Antibody Fv variants against a DUF3630 domain-containing protein

The target was a DUF3630 domain-containing protein: MEIQISETSDWQLFAAIAETLEHGLNGEWAVKADGLDQRYWDLLVEGQTLTLHLEHYLGISLLMPGQGESLEGLSDLGLRAYRLVVPFVR

The starting Fv, with each chain numbered sequentially, was: VH: QVQLVQSGAEVKKPGASVKVSCKASGYTFTKHMMHWVRQAPGQGLEWMGYIFAGMGITKYNEKFKGKATMTSDTSASTAYMELSSLRSDDTAVYYCARANLTSMALDYWGQGTTVTVSS VL: DIVMTQSPSTLSASVGDRVTITCKASQSIGDFLAWYQQKPGKAPKLLISDASTLESGVPSRFSGSGSGTEFTLTISSLQPDDFATYFCQQLGSSPYTFGQGTKLEIK

All structures and effects on binding were computed predictions, not measurements.

The first mutant carried tyrosine in place of H:Ile57 and asparagine in place of H:Met104 (H: and L: mark the heavy and light chains; target residues have no prefix). The isoleucine had rested against Leu13 and Phe88, and the methionine against Leu84. This variant was predicted to bind worse than the starting sequence and was dropped. It could not be placed reliably on the target, so the disturbance of either hydrophobic contact was only a possible cause.

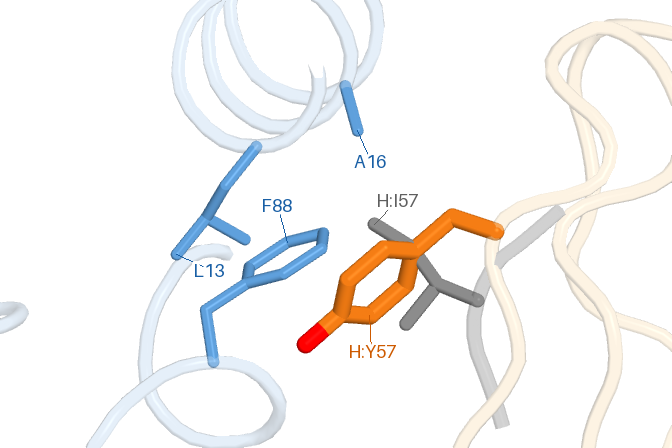
Tyrosine in place of H:Ile57 near Leu13, Ala16 and Phe88, with the old side chain gray, the new one orange and target residues blue. In every panel, a dashed line is a polar contact in that particular model; the description keeps to bonds found in a majority of the models.

Isoleucine in place of H:Thr58 changed a CDR-H2 residue that only grazed Arg90. Compared with the parent sequence, meaning the best design so far, it was predicted to reduce affinity sharply. No dependable binding geometry emerged, and so slight an original contact did not explain the loss.

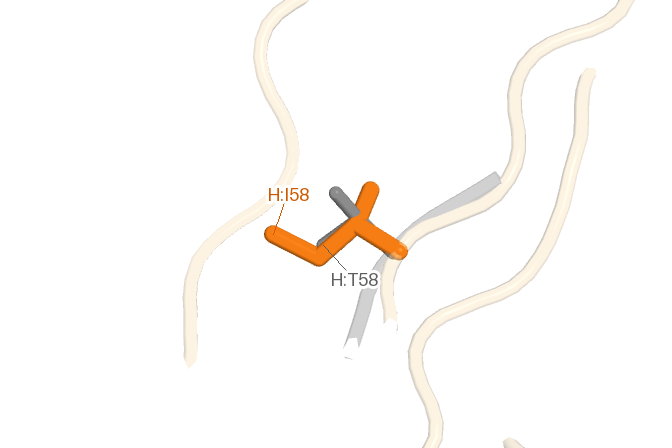
Isoleucine in place of H:Thr58, overlaid on the parent's pose, with no target residue near enough to draw.

The next mutant combined asparagine in place of H:Leu101, tyrosine in place of L:Phe32 and proline in place of L:Leu91. H:Leu101 had brushed His23, Gly24 and Leu84, L:Phe32 had lain against Tyr82 and Arg83, and L:Leu91 had no persistent contact. With these mutations present, the binder's hold was expected to loosen greatly. The complex was too uncertain to interpret; proline may have distorted CDR-L3, but its effect was not isolated.

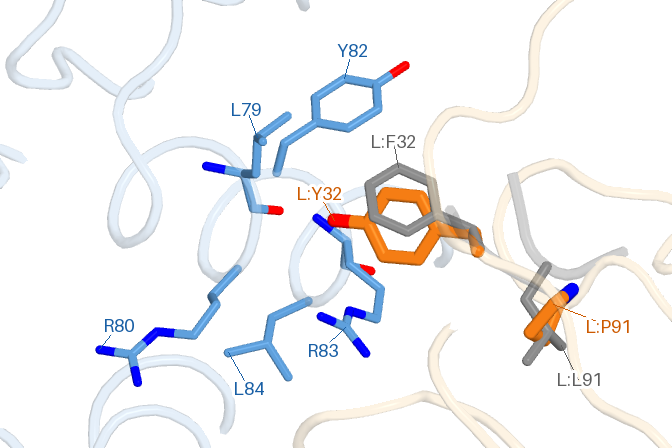
Tyrosine in place of L:Phe32 and proline in place of L:Leu91, overlaid on the parent's pose near Leu79, Tyr82, Arg83 and Leu84.

Tyrosine in place of H:Met55 altered a CDR-H2 side chain that lay against Ala16 and Glu19 on a target helix. The predicted result was a large gain, and this mutant became the parent sequence. The tyrosine covered Gln12, Ala15, Ala16 and Glu19, with a hydrogen bond to Glu19 and a backbone hydrogen bond to Gln12. Its ring probably suited the flat surface left by the two alanines, while its hydroxyl offered the glutamate a partner that methionine could not.

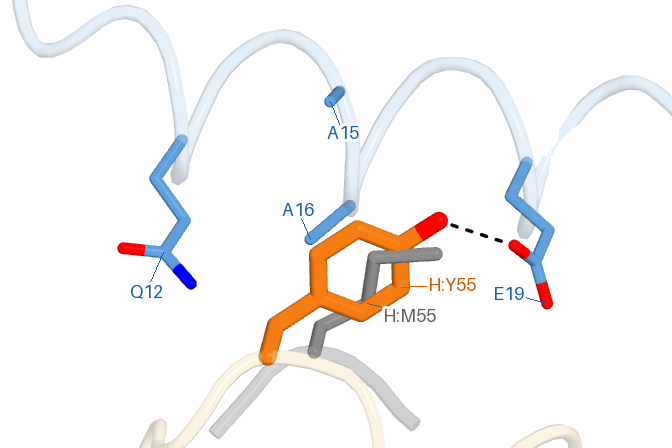
Tyrosine in place of H:Met55, with Gln12, Ala15, Ala16 and Glu19.

Asparagine in place of H:Lys31, which leaned on His23, was paired with leucine in place of L:Gly92, which skimmed Val86. Computed binding came out much weaker than for the parent sequence. The asparagine scarcely reached Glu19 and the leucine scarcely reached Arg83, while H:Met33, H:Phe52 and H:Tyr55 lost their packing against Phe88, Ala16 and Ala15, respectively. Either mutation may therefore have unsettled the wider heavy-chain interface.

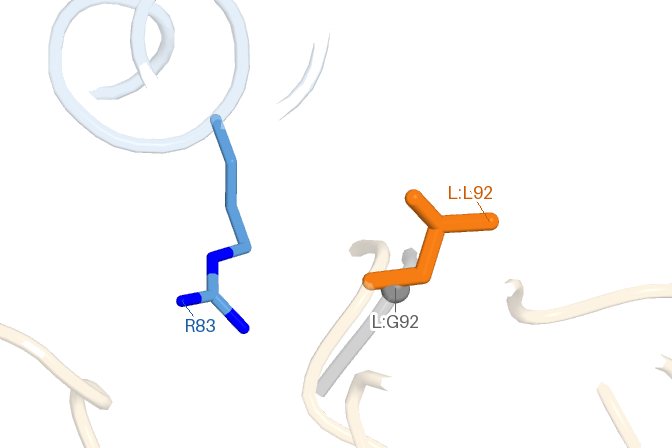
Leucine in place of L:Gly92 near Arg83, with the parent overlaid on the new pose.

Another mutant had valine in place of H:Leu101, leucine in place of L:Asp50 and lysine in place of L:Tyr96. H:Leu101 had made only glancing contacts, whereas the aspartate formed a salt bridge with Arg83 and the tyrosine rested on Val86. The variant was modelled as a poorer binder and was set aside. The valine met His23 and H:Lys31 gained a salt bridge with Glu19, but the new lysine hardly reached Val86 and Pro87. Arg83, now against leucine, lost both its salt bridge and its backbone hydrogen bond with H:Thr102, which plausibly outweighed the gains.

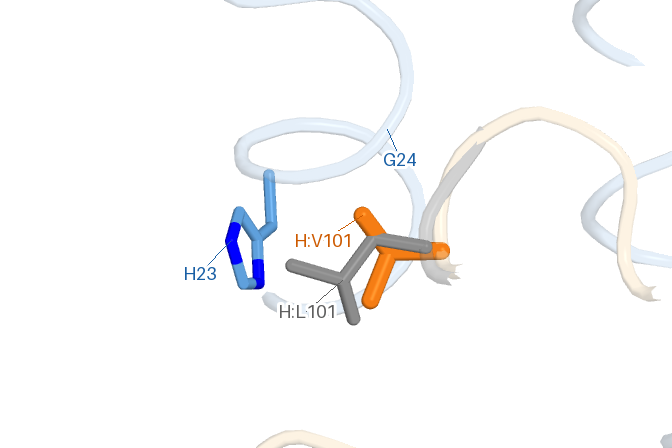
Valine in place of H:Leu101, with His23 and Gly24.

Lysine in place of H:Gly54, arginine in place of H:Tyr55 and leucine in place of L:Ser94 were introduced together. Of the old residues, only the tyrosine had engaged the target consistently, between Gln12 and Glu19. The combination was predicted to enhance affinity and became the parent sequence. Both basic residues formed salt bridges with Glu19, the arginine also covered Ala15 and Ala16 and hydrogen-bonded to Gln12, and the leucine settled against Pro87. Charge pairing and added hydrophobic contact apparently compensated for H:Phe52 and H:Ile57 leaving Phe88 and for H:Lys59 losing its bond to the Val89 backbone.

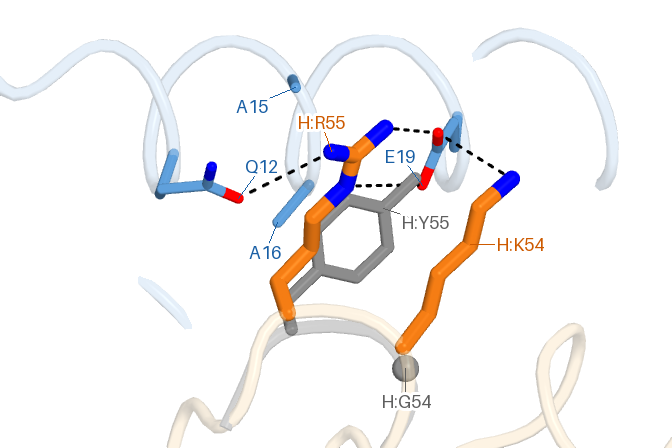
Arginine in place of H:Tyr55 and lysine in place of H:Gly54, with Gln12, Ala15, Ala16 and Glu19.

Glycine in place of L:Asp50 and asparagine in place of L:Tyr96 changed the partners of Arg83 and Val86, respectively. With both present, the modelled hold on the target loosened markedly. Neither new residue kept a stable contact, the binder shifted, and Arg83 also lost its contacts with H:Ser103 and H:Met104. One or both of the original residues probably helped to position the Fv.

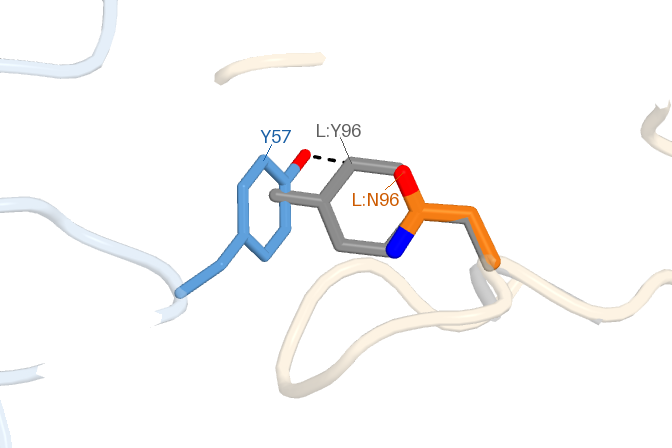
Asparagine in place of L:Tyr96 near the target's Tyr57, with the parent overlaid on the new pose.

The following mutant carried glutamine in place of H:Lys31, isoleucine in place of H:Thr102 and tryptophan in place of H:Ser103. The lysine had contacted His23, and both CDR-H3 residues had made backbone hydrogen bonds with Arg83. The prediction for binding was a heavy loss. No trustworthy arrangement was obtained, although the bulkier side chains might have kept the loop from approaching Arg83.

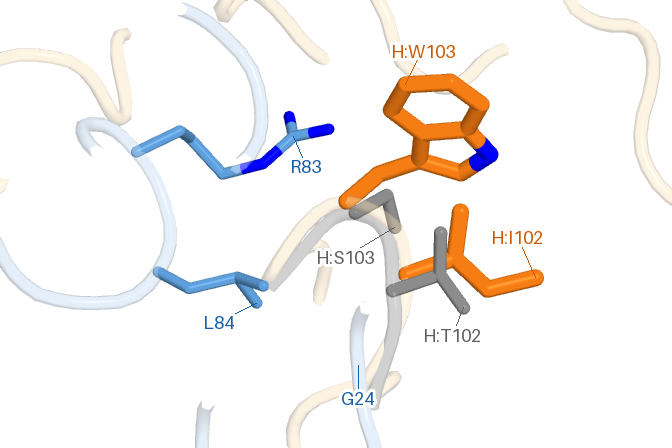
Isoleucine in place of H:Thr102 and tryptophan in place of H:Ser103, overlaid on the parent's pose near Gly24, Arg83 and Leu84.

Asparagine in place of H:Lys31 was then combined with tryptophan in place of H:Ile57 and arginine in place of H:Leu101. In the parent sequence, the lysine and leucine both lay against His23 and the isoleucine against Leu13. This variant was predicted to bind far worse and was discarded. The tryptophan spanned Leu13, Ala16, Phe88 and Arg90, and the arginine touched His23 and paired with Glu19, which the asparagine only grazed. However, H:Arg55 left Ala15 and Ala16 and H:Lys54 lost its packing against Glu19, suggesting that the new contacts displaced more useful ones.

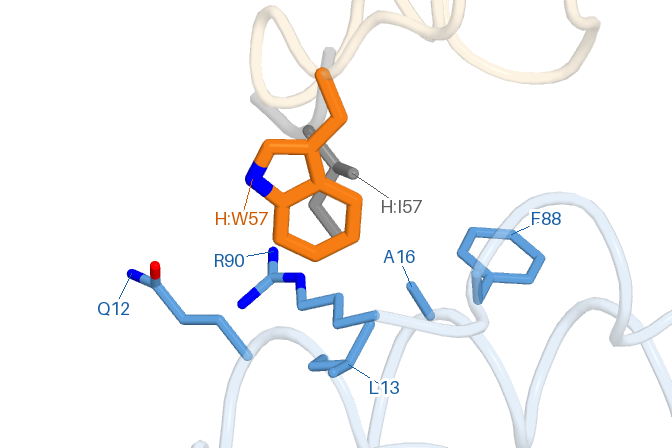
Tryptophan in place of H:Ile57, with Gln12, Leu13, Ala16, Phe88 and Arg90.

Phenylalanine in place of H:Met33 accompanied serine in place of H:Arg55. The methionine had covered Pro87 and Phe88, and the arginine had engaged Gln12, Ala15, Ala16 and Glu19. Predicted binding came out far weaker than for the parent sequence. Phenylalanine retained the methionine's partners, but serine made no lasting contact. The short side chain at H:55 was thus the likelier cause, though it was not tested alone.

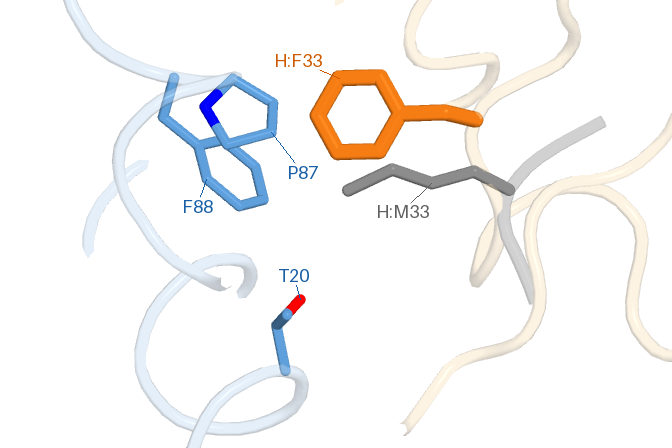
Phenylalanine in place of H:Met33, with Thr20, Pro87 and Phe88.

Asparagine in place of H:Ser103 changed a residue joined to Arg83 by a backbone hydrogen bond. The variant showed neither gain nor loss in predicted binding, and the parent sequence was retained. The bond persisted, presumably because it depended little on which small polar side chain was present. A new salt bridge between L:Asp31 and Arg80 brought no evident benefit.

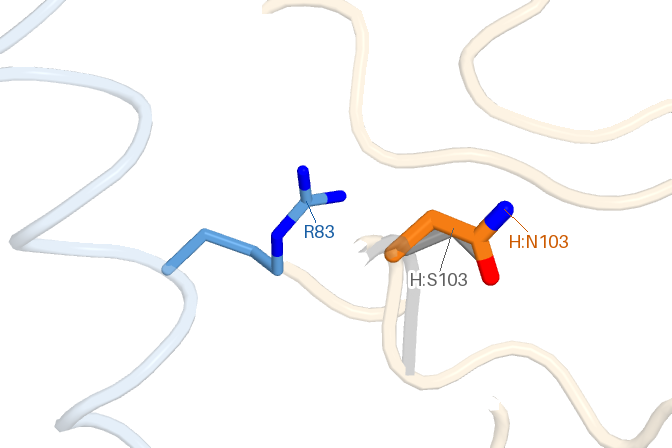
Asparagine in place of H:Ser103, with Arg83.

Tyrosine in place of H:Lys54 replaced a side chain that lay along Glu19 and formed a salt bridge with it. Relative to the parent sequence, the mutation was predicted to reduce affinity severely. The mutant had no well-defined position on the target. Loss of charge may have contributed, but glycine had been accommodated here earlier, so the bulky ring may also have fitted poorly.

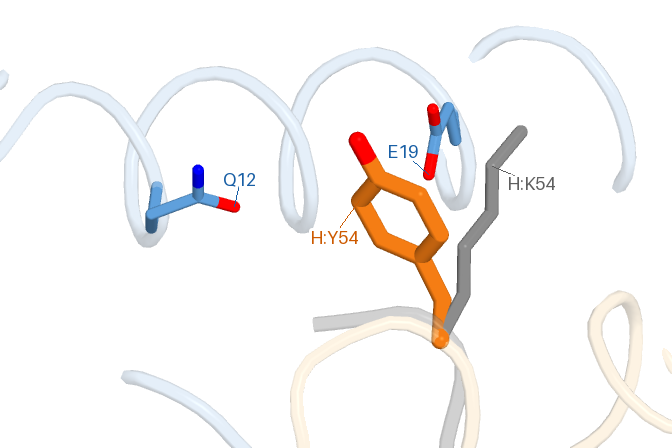
Tyrosine in place of H:Lys54, overlaid on the parent's pose near Gln12 and Glu19.

Tryptophan in place of L:Tyr96 enlarged the aromatic residue resting on Val86. The binder's hold was expected to stay about the same, and the mutation was not carried forward. The tryptophan only brushed Val86 and Pro87, and H:Ser103 and H:Met104 lost contacts with Arg83, while L:Phe32 regained Tyr82. These changes may have roughly cancelled.

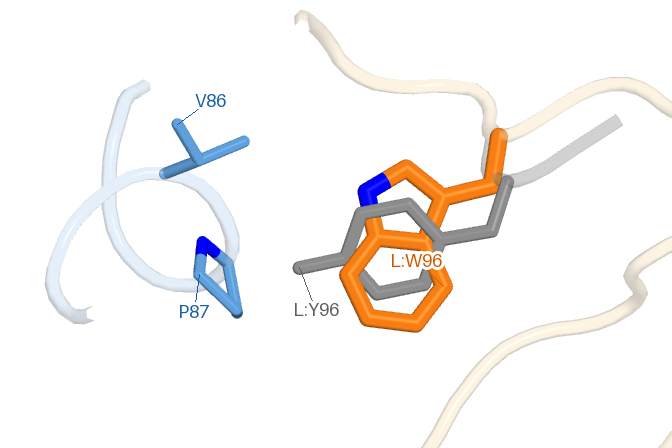
Tryptophan in place of L:Tyr96, with Val86 and Pro87.

Tyrosine in place of H:Arg55 was paired with leucine in place of L:Gly30. The arginine had bonded to Gln12 and Glu19 across the two alanines, whereas the CDR-L1 glycine had no regular partner. The computed outcome was a gain, making this the parent sequence. The tyrosine covered Ala15, Ala16 and Glu19 and hydrogen-bonded to the glutamate, the leucine reached Leu71, Glu72 and Leu79, and H:Phe52 returned to Phe88. Burying leucine against two target leucines plausibly helped, although the two mutations' contributions could not be separated.

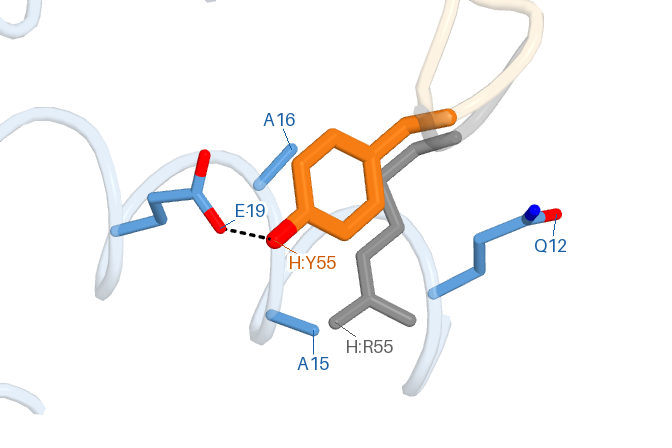
Tyrosine in place of H:Arg55, with Gln12, Ala15, Ala16 and Glu19.

Tryptophan in place of H:Tyr55 exchanged the ring lying over Ala15, Ala16 and Glu19. Modelled binding came out about equal to that of the parent sequence, which was kept. Tryptophan preserved all three contacts and the hydrogen bond to Glu19, suggesting that either aromatic hydrogen-bond donor suited this surface.

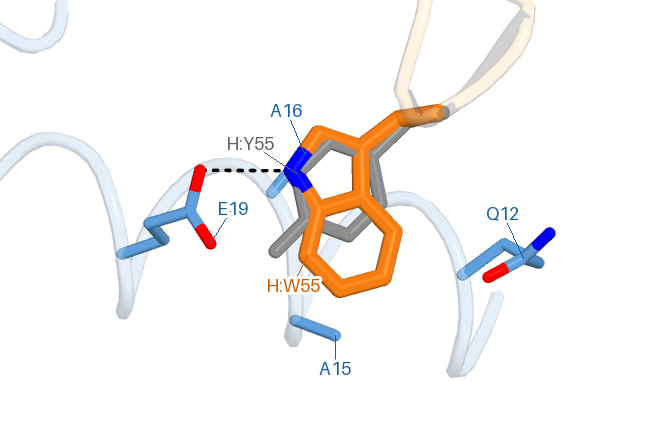
Tryptophan in place of H:Tyr55, with Gln12, Ala15, Ala16 and Glu19.

Serine in place of H:Tyr50 and glycine in place of L:Leu94 shortened two residues that lay against Pro87, the tyrosine also hydrogen-bonding to its backbone. The variant was predicted to bind about as well as the parent sequence and was not adopted. Neither new residue engaged the target steadily, and H:Thr102 lost its bond to Arg83. However, H:Lys59 bonded to the backbones of Val86 and Pro87 and H:Met104 reached Pro87, so neighbouring residues probably compensated.

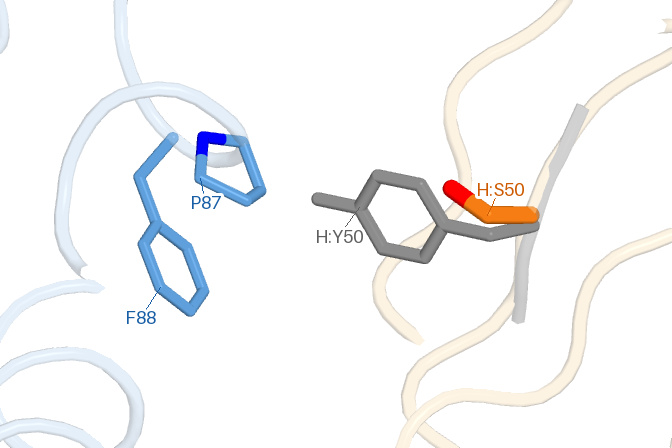
Serine in place of H:Tyr50, with Pro87 and Phe88.

The best design overall, predicted to bind far better than the start and with a confidently modelled interface, carried lysine in place of H:Gly54, tyrosine in place of H:Met55, and leucine in place of both L:Gly30 and L:Ser94: VH: QVQLVQSGAEVKKPGASVKVSCKASGYTFTKHMMHWVRQAPGQGLEWMGYIFAKYGITKYNEKFKGKATMTSDTSASTAYMELSSLRSDDTAVYYCARANLTSMALDYWGQGTTVTVSS VL: DIVMTQSPSTLSASVGDRVTITCKASQSILDFLAWYQQKPGKAPKLLISDASTLESGVPSRFSGSGSGTEFTLTISSLQPDDFATYFCQQLGSLPYTFGQGTKLEIK

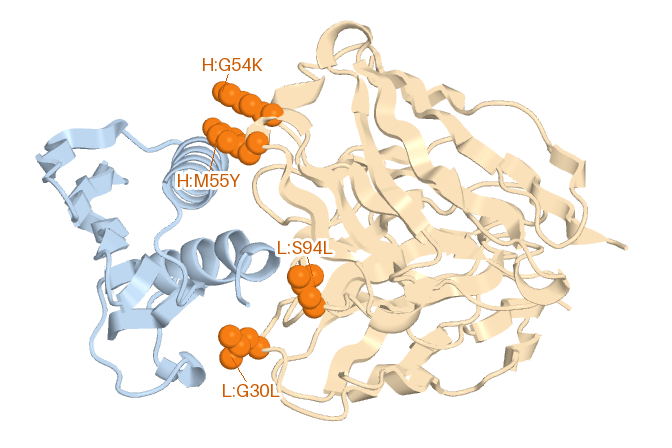
The final complex, with the target pale blue, the binder pale orange and side chains that differ from the start as orange spheres.

The predictions favored an aromatic hydrogen-bond donor at H:55, spanning Ala15, Ala16 and Glu19, beside a lysine at H:54 that paired with the glutamate. Around Arg83, they favored retaining aspartate at L:50 and small polar residues at H:102 and H:103. Hydrophobic packing came from L:Leu30 against Leu71 and Leu79, L:Phe32 against Tyr82, H:Met104 against Leu84, an aromatic L:96 near Val86, H:Met33 and H:Phe52 against Phe88, and H:Ile57 against Leu13. The contacts of H:Tyr50 and L:Leu94 with Pro87 appeared replaceable.

The predictions most directly disfavored tyrosine at H:54 and isoleucine at H:58. Combined mutants also argued, less certainly, against a short residue at H:55, bulk at H:102 and H:103, and replacement of H:Lys31 beside His23. Added contacts did not by themselves improve predicted binding, and the favored designs kept both the Glu19 helix and Arg83 engaged.